User: The target is the ribosomal processing cysteine protease Prp from Mollicutes: MIKIVIKYNDKNIEQFNISGHANAGPYGQDLVCAAITGIVSGALNALDINYRDKVRLEVLDNEVIIQALDLNDKHLQTMLNMLKIQIHTITTQYPKNTQFKEVS

The starting design is an antibody Fv: VH: QVQLVQSGAEVKKPGASVKVSCKAFGYTFTDAYIHWVRQAPGQGLEWVGWIYPGSGDTNYAQKFQGRVTMTRDTSISTAYMELSRLRSDDTAVYYCARQMQYNRRLDIWGQGTMVTVSS VL: DIQMTQSPSSVSASVGDRVTIACRASESVSIQLNWYQQRPGKAPQLLIYAASFLHSGVPSRFSGSGSGTDFTLTINSLQPEDFATYYCQQSGNRSWTFGGGTKLEIK

A model of the two together, with the target as the first chain:
């Protein structure tokens, strides 16, 4: 099970928590894990290159954390919304293998 | 067990070069930066620079630019720091330390390598 | 290069005391500030990262705070093993720098 939690501050994305992608699973779950890992790895690199001073990035044993430190940067919010949509595209295709939750 | 193991102590004369090694265990060597940090006797920590073993990219503190070269051999998971044109104030313990790619901190340190520069 | 200034350079304290160590950056590093502990004759060990997050296995009596240029490490109820030298270190850009250190000695 891959779990994605997106926390908002008002209308702005404040944080992503992505967990459970560290283990190879049964057939089908490996494909979903690979898709989410590919999306998240690309986002981490783009954010580290372009928004280094405006994000906190953490890659832990079983969790990735992406936190916006400047919630009012419009371009950063555009990139974070793109990440959300990319992840959600995968999670809607594989509801048995993923949990997608948005909180305030 | 994740660890960094460094080469043994070195004694050098002024004007010589020294090359210190740092062998990585228990993680994918190309997924993390290796930083070098030195400490003169009785003094604080001084950042020397980093290498990213995945690409070989380096970044050196301005003070060491032109005298330090950091390299790696990915086949044996080993990073190297070479310091040239040694002088007596280069006498220090030299540490290697790991930064996992996006985690902006040094979470694992080697045991240190004492480099003594004396005439 | 971003200059890091620690104060005090040394402090004497007793077991059970509360100690506060300050660190100032010459320009903003946001929350990209780490703290390390170095016991005599040992390599440094990561204590706190991103200004306020405890590294795995670090006791809860340690805490960090601050952002921008002004940062604080606090040790509540000092233990005998806490007598060491503490370093702050900024990671806000590609050229990292350490503070000068604060030596915590038993009174």
């Amino acid at each position: 099970m891959i779990k994605i939690v997106i926390k908002y501050n008002d209308k702005n994305i404040e944080q992503f928590n992505i967990s459970g992608h560290a283990n190879a699973g049964p057939y089908g779950q490996d494909l979903v894990c690979a898709a989410i890992t590919g999306i998240v790895s690309g986002a981490l690199n783009a954010l580290d290159i372009n928004y280094r001073d405006k994000v906190r990035l953490e890659v832990l044993d079983n969790e990735v954390i992406i936190q916006a430190l400047d919630l009012n940067d419009k371009h950063l919010q555009t990139m974070l919304n793109m990440l959300k949509i990319q992840i959600h595209t995968i999670t809607t295709q594989y509801p048995k293998n993923t949990q997608f939750k948005e909180v305030s | 067990q994740v660890q960094l193991v460094q080469s043994g102590a070195e004694v050098k004369k002024p004007g010589a070069s020294v090359k210190v090694s740092c062998k990585a265990f228990g993680y994918t060597f190309t997924d993390a930066y290796i930083h070098w940090v030195r400490q003169a006797p009785g003094q604080g920590l001084e950042w020397v620079g980093w290498i990213y073993p995945g690409s070989g990219d380096t970044n050196y503190a301005q003070k060491f630019q032109g005298r330090v070269t950091m390299t790696r051999d990915t086949s044996i998971s080993t990073a190297y720091m070479e310091l040239s044109r040694l002088r007596s104030d280069d006498t220090a313990v030299y540490y290697c330390a790991r930064q996992m790619q996006y985690n902006r901190r040094l979470d694992i340190w080697g045991q240190g390598t004492m480099v003594t520069v004396s005439s | 290069d971003i200059q890091m200034t620690q104060s005090p350079s040394s402090v004497s304290a007793s077991v059970g005391d509360r100690v506060t160590i300050a660190c100032r950056a010459s320009e903003s590093v946001s929350i990209q500030l780490n703290w390390y502990q170095q016991r005599p004759g040992k390599a440094p060990q990561l204590l706190i990262y991103a200004a306020s997050f405890l590294h795995s296995g670090v006791p809860s009596r340690f805490s960090g705070s601050g952002s921008g240029t002004d940062f604080t490490l606090t040790i509540n109820s000092l233990q005998p093993e806490d007598f060491a030298t503490y370093y702050c270190q900024q990671s806000g850009n590609r050229s990292w720098t350490f503070g000068g250190g604060t030596k915590l000695e038993i009174k």

How does it sit on the target?

Advisor: The structures and binding effects here all come from computation rather than measurement, and numbering is sequential along each chain. CDR-H3 makes most of the contacts. Heavy-chain Tyr102 lies against the target's helical Leu44, Asn45 and Asp48 and its strand residues Leu57 and Val59. Heavy-chain Asn103 hydrogen-bonds to the backbone of target Val59, while heavy-chain Arg104 and Arg105 form salt bridges with target Asp48 and Glu58, respectively. Light-chain Ile31, Tyr49 and Phe53 rest on target Leu69, Glu58 and Arg56, in that order.

Each step is compared with the reference, the best design so far.

User: Might mutating light-chain glycine 92 to aspartate weaken binding?

Advisor: Yes, poorer binding is expected. This CDR-L3 glycine only grazes target Arg52 and Asp53, and the variant has no reliable pose. Repulsion from Asp53 is a possible cause.

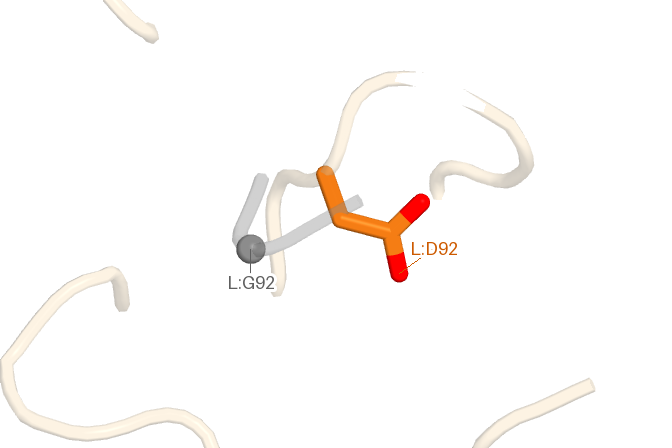
Light-chain glycine 92 to aspartate, old residue gray and new orange, with no target residue near enough to appear in blue. The close-ups each come from a single predicted structure, whose polar contacts are dashed; a bond that most other predictions lack is treated as absent in the text.

User: Suppose we change light-chain isoleucine 31 to tyrosine. Would the binder be poorer?

Advisor: Yes, a far poorer one is predicted. The CDR-L1 isoleucine rests on target Leu69, whereas the variant cannot be placed with confidence. The ring may be too bulky for that spot.

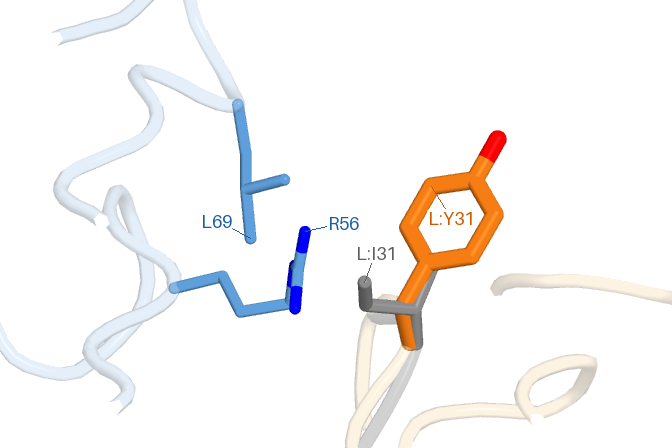
Light-chain isoleucine 31 to tyrosine, overlaid on the reference pose beside target Arg56 and Leu69.

User: Would heavy-chain asparagine 103 to tryptophan make a stronger or weaker candidate?

Advisor: Much weaker, the prediction suggests. Asparagine bonds to the backbone of target Val59, and no convincing pose emerges with tryptophan. A large ring probably cannot fit the strand as the small amide does.

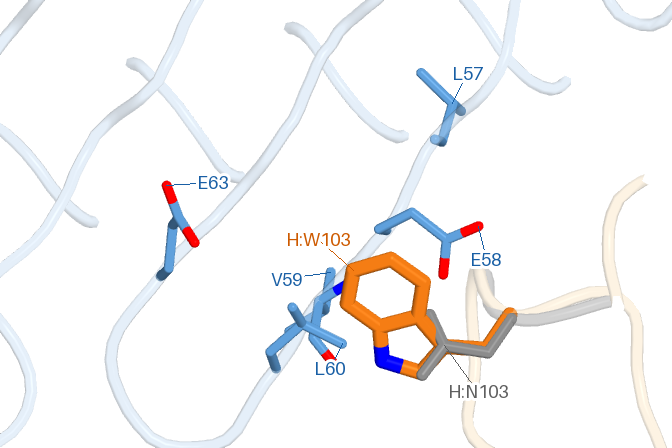
Heavy-chain asparagine 103 to tryptophan, overlaid on the reference pose near target Leu57 through Leu60.

User: What is your verdict on heavy-chain asparagine 103 to arginine with light-chain isoleucine 31 to lysine?

Advisor: A large predicted hindrance. Long, charged side chains replace the partners of target Val59 and Leu69, and the pose becomes uncertain. This step alone cannot apportion the blame.

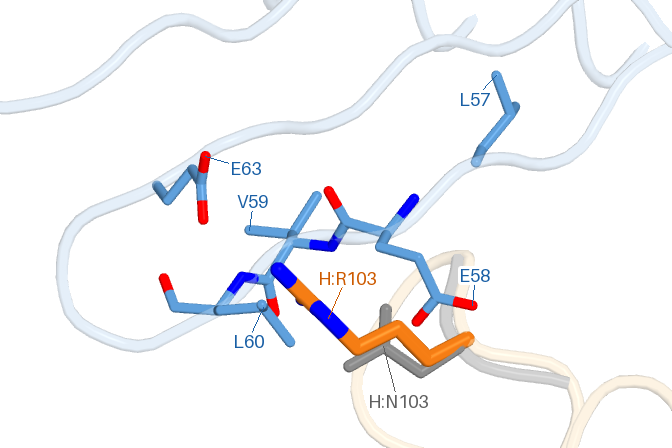
Heavy-chain asparagine 103 to arginine, overlaid on the reference pose near target Leu57 through Leu60.

User: Might light-chain asparagine 93 to serine bind more poorly?

Advisor: No; predicted binding is similar, so the reference stays. The CDR-L3 asparagine only brushes target Arg52 and serine makes no lasting contact, so little seems to be at stake.

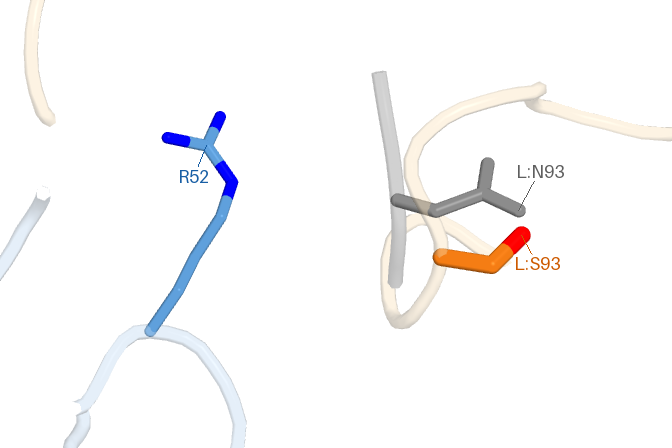
Light-chain asparagine 93 to serine, beside target Arg52.

User: Suppose we mutate heavy-chain arginine 104 to glycine. Would binding suffer?

Advisor: Yes, severely, by the prediction. Besides pairing with target Asp48, the arginine lies against target Arg52, despite their like charges, and hydrogen-bonds to its backbone. Glycine has no side chain to offer, and no dependable pose remains.

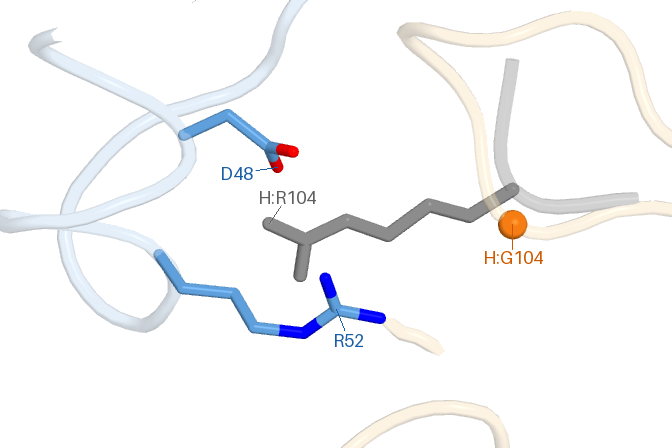
Heavy-chain arginine 104 to glycine, overlaid on the reference pose with target Asp48 and Arg52.

User: Is the candidate stronger or weaker with heavy-chain arginine 104 to glutamate and arginine 105 to tyrosine?

Advisor: Far weaker, as modelled. The charges that pair with target Asp48 and Glu58 both disappear, and the variant has no clear placement. Either mutation could contribute.

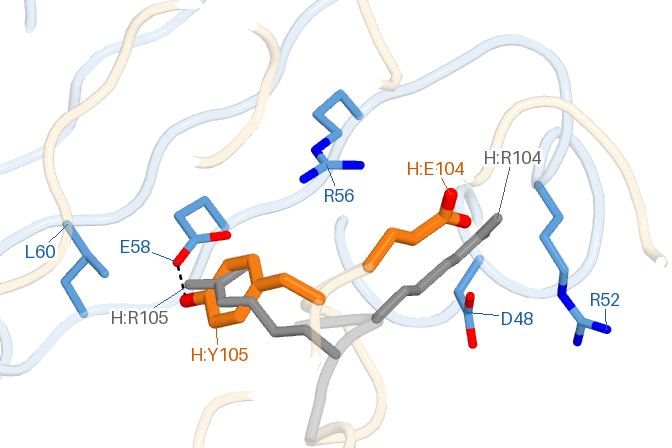
Heavy-chain arginine 104 to glutamate and arginine 105 to tyrosine, near target Asp48, Arg52 and Glu58.

User: Is heavy-chain asparagine 103 to arginine alone a help, a hindrance or neither?

Advisor: A major hindrance is expected. Even with light-chain Ile31 intact, the pose is unreliable. Arginine may be too long to reproduce the bond to target Val59.

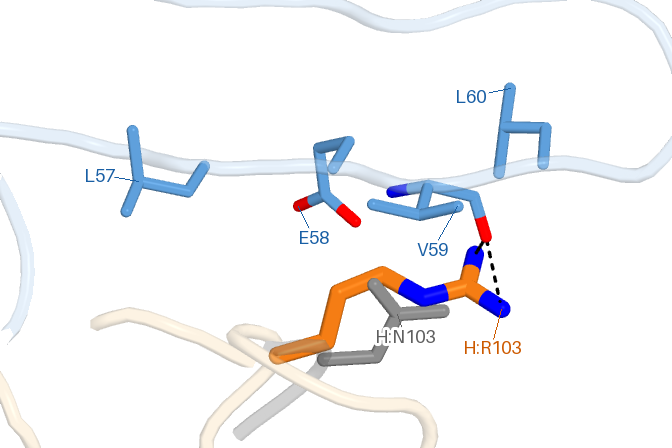
Heavy-chain asparagine 103 to arginine, beside target Leu57 through Leu60.

User: Might heavy-chain arginine 104 to aspartate weaken binding?

Advisor: Yes, much poorer binding is expected. An acid replaces the partner of target Asp48, and no trustworthy pose results. Repulsion may contribute, though the glycine variant suggests that losing arginine is costly in itself.

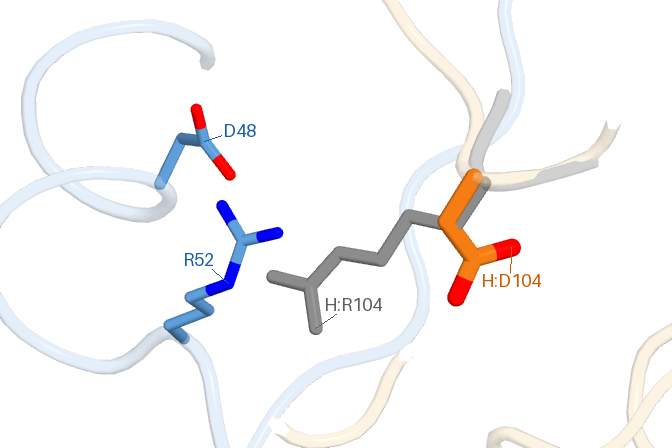
Heavy-chain arginine 104 to aspartate, overlaid on the reference pose with target Asp48 and Arg52.

User: Suppose we change heavy-chain asparagine 103 to threonine. Is that a poorer binder?

Advisor: Yes, far poorer in the prediction. Threonine is small and polar, yet it too leaves the pose unresolved. The bond to target Val59 probably depends on asparagine's particular reach and shape.

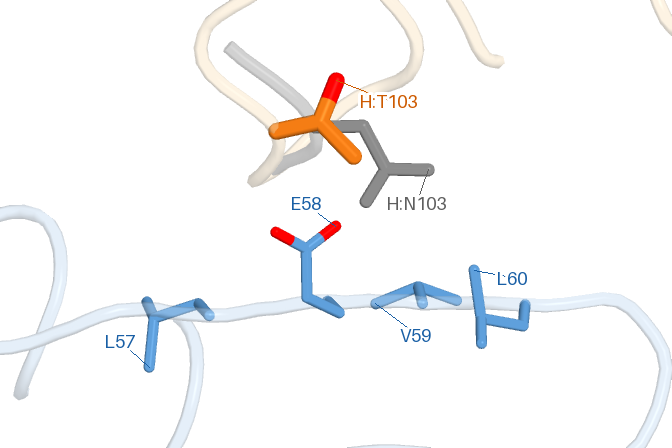
Heavy-chain asparagine 103 to threonine, beside target Leu57 through Leu60.

User: Would heavy-chain arginine 104 to glutamate with light-chain glycine 92 to asparagine be stronger or weaker?

Advisor: Much weaker, as computed. Target Asp48 again loses its partner, and the variant cannot be placed reliably. That fits the other Arg104 replacements, but leaves the effect of asparagine near target Arg52 and Asp53 unknown.

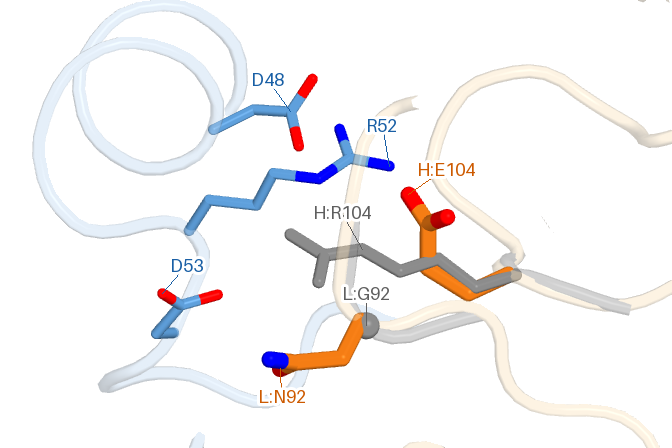
Heavy-chain arginine 104 to glutamate and light-chain glycine 92 to asparagine, overlaid on the reference pose with target Asp48, Arg52 and Asp53.

User: What is your verdict on light-chain glycine 92 to lysine?

Advisor: A predicted help, and it becomes the reference. Like glycine, lysine only grazes target Arg52 and Asp53. Nearby, light-chain Gln32 takes over from Phe53 against target Arg56, and light-chain Arg94 settles on target Arg52. A positive charge near Asp53 may be favorable, which fits the aspartate result, although no salt bridge appears.

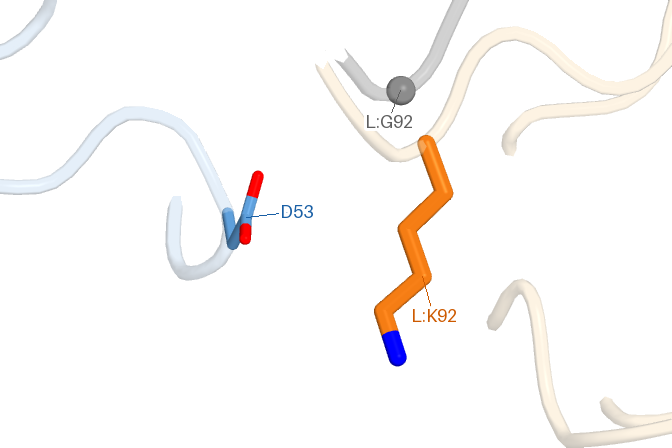
Light-chain glycine 92 to lysine, beside target Asp53.

User: Might heavy-chain glutamine 101 to tyrosine bind more poorly?

Advisor: Yes, far poorer binding is expected. This CDR-H3 glutamine merely brushes target Asn45, yet tyrosine leaves no credible pose. So light a contact does not explain the drop.

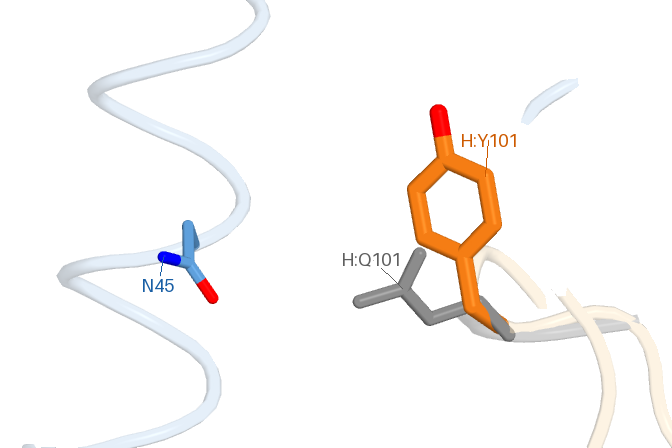
Heavy-chain glutamine 101 to tyrosine, overlaid on the reference pose beside target Asn45.

User: Suppose we combine heavy-chain arginine 105 to tyrosine with light-chain arginine 94 to tyrosine. Would binding suffer?

Advisor: Yes, it is predicted to. The salt bridge from heavy-chain position 105 to target Glu58 becomes a hydrogen bond, and light-chain position 94 lets go of target Arg52.

The pose also shifts. Heavy-chain Tyr102 leaves target Leu57, and light-chain Ile31 leaves target Arg56. Heavy-chain Arg104 loses its backbone bond to target Arg52 but gains the Asp48 salt bridge, which the current reference lacks. Light-chain Ser30 and Gln32 pick up target Asp53. The gains apparently fall short of the losses, and neither mutation can be singled out.

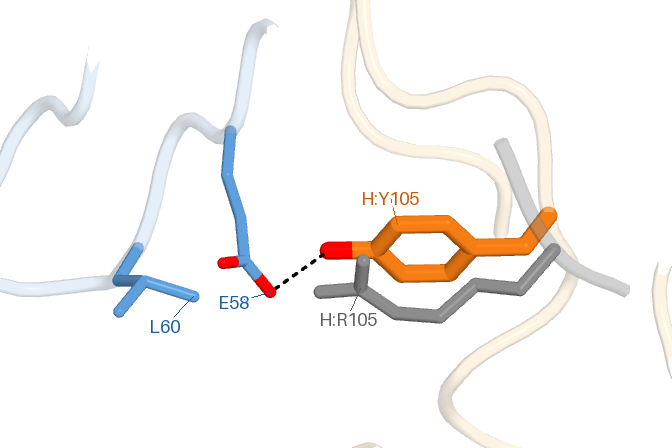
Heavy-chain arginine 105 to tyrosine, beside target Glu58 and Leu60.

User: Would light-chain glutamine 32 to valine with light-chain lysine 92 to glycine be stronger or weaker?

Advisor: Far weaker, the prediction says. Gln32 in CDR-L1 lies against target Arg56 and Leu69, and the variant has no settled pose. Restoring glycine undoes an earlier gain, but the starting design holds a pose with it, so the shorter valine probably adds harm of its own.

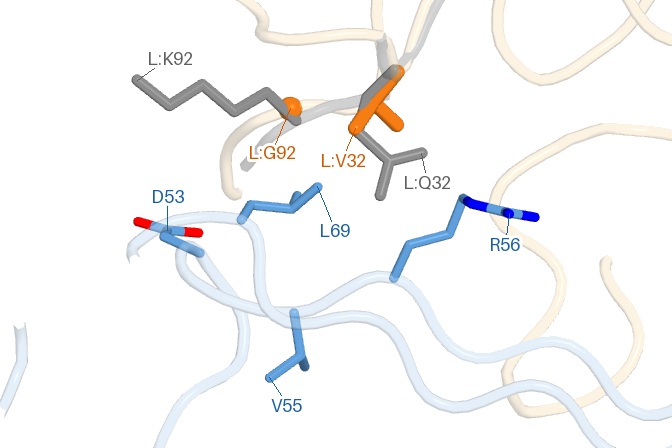
Light-chain glutamine 32 to valine and lysine 92 to glycine, overlaid on the reference pose with target Asp53, Val55, Arg56 and Leu69.

User: Does heavy-chain glutamine 101 to lysine with light-chain tyrosine 49 to arginine help or hinder?

Advisor: It is predicted to help, and both mutations join the reference. The framework tyrosine only skims target Glu58 and Leu60 at this stage, whereas arginine presses against Glu58 and forms a salt bridge. The lysine, like glutamine, just brushes target Asn45, and light-chain Gln32 loses contact with target Arg56. The new charge pair is a plausible cause, but neither mutation is tested alone.

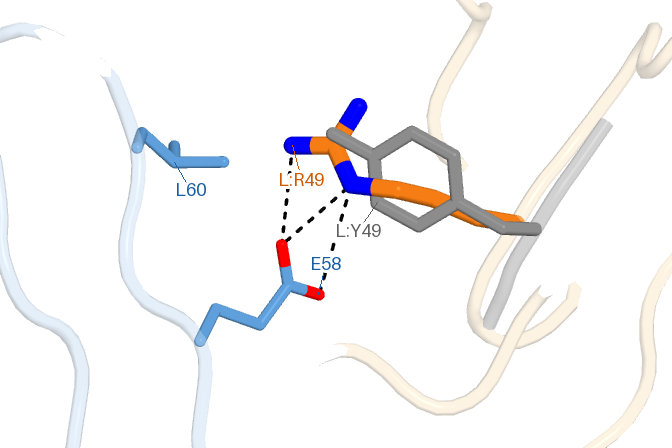
Light-chain tyrosine 49 to arginine, beside target Glu58 and Leu60.

User: Might light-chain serine 30 to tyrosine weaken binding?

Advisor: No; better binding is expected, and this becomes the reference. The CDR-L1 serine hardly reaches target Leu69, while tyrosine lies against both Leu69 and Asp70, probably covering that loop more fully. The salt bridge from heavy-chain Arg104 to target Asp48 returns, as does the contact between light-chain Gln32 and target Arg56.

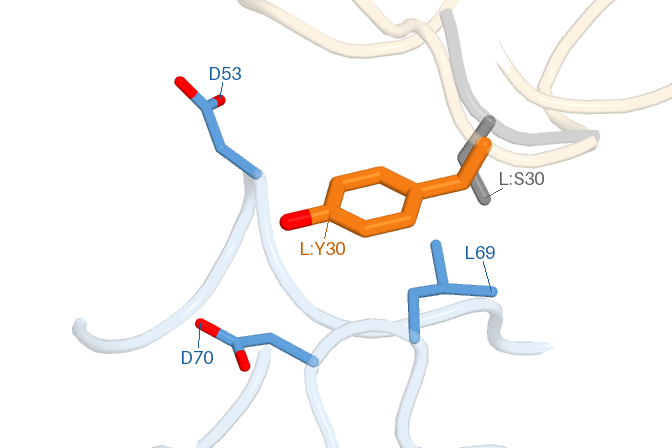
Light-chain serine 30 to tyrosine, near target Asp53, Leu69 and Asp70.

User: Suppose we pair heavy-chain tyrosine 102 to alanine with light-chain arginine 49 to asparagine. Would the binder be poorer?

Advisor: Yes, a far poorer one is predicted. The pair removes both the ring spanning the target's helix and strand and a salt bridge to target Glu58. No reliable pose remains, and the two effects cannot be separated.

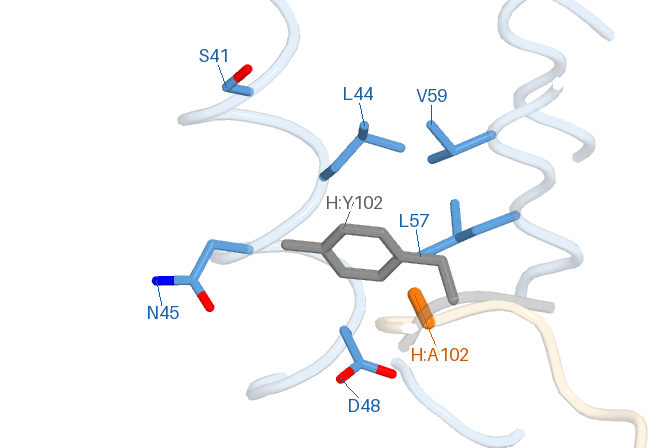
Heavy-chain tyrosine 102 to alanine, among target Leu44, Asn45, Asp48, Leu57 and Val59.

User: Which design comes out best?

Advisor: The best carries heavy-chain Lys101 and light-chain Tyr30, Arg49 and Lys92. It is predicted to bind far better than the start, with moderate confidence in its interface.

Its sequence is: VH: QVQLVQSGAEVKKPGASVKVSCKAFGYTFTDAYIHWVRQAPGQGLEWVGWIYPGSGDTNYAQKFQGRVTMTRDTSISTAYMELSRLRSDDTAVYYCARQMKYNRRLDIWGQGTMVTVSS VL: DIQMTQSPSSVSASVGDRVTIACRASESVYIQLNWYQQRPGKAPQLLIRAASFLHSGVPSRFSGSGSGTDFTLTINSLQPEDFATYYCQQSKNRSWTFGGGTKLEIK

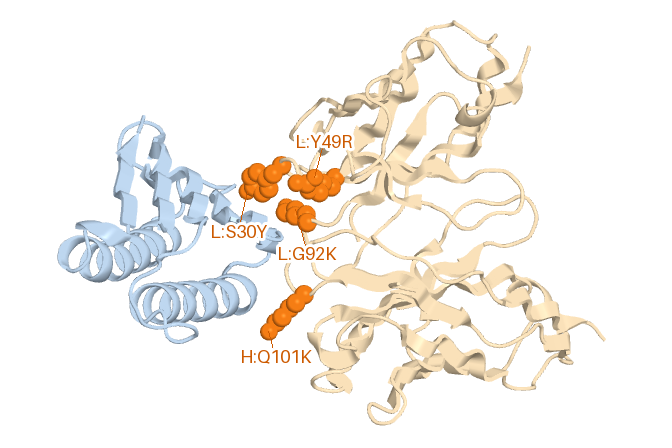
The whole final complex, target pale blue and binder pale orange, with side chains that differ from the start as orange spheres.

User: What does this target want from a binder?

Advisor: The predictions favor a heavy-chain core with aromatic Tyr102 across the target's helix and strand, the small amide of Asn103 at the Val59 backbone, and positive Arg104 and Arg105 facing target Asp48 and Glu58.

Around that core, they favor more positive charge, with light-chain Arg49 at target Glu58 (introduced alongside heavy-chain Lys101) and light-chain Lys92, which rests on target Asp53 in the final model. In CDR-L1, they favor aromatic Tyr30 over target Leu69 and Asp70, compact Ile31 against target Arg56, and polar Gln32 hydrogen-bonding to the backbone of target Val55.

They argue against replacing heavy-chain Asn103 or Arg104, putting an acid at light-chain position 92, or placing tyrosine at light-chain position 31 or heavy-chain position 101.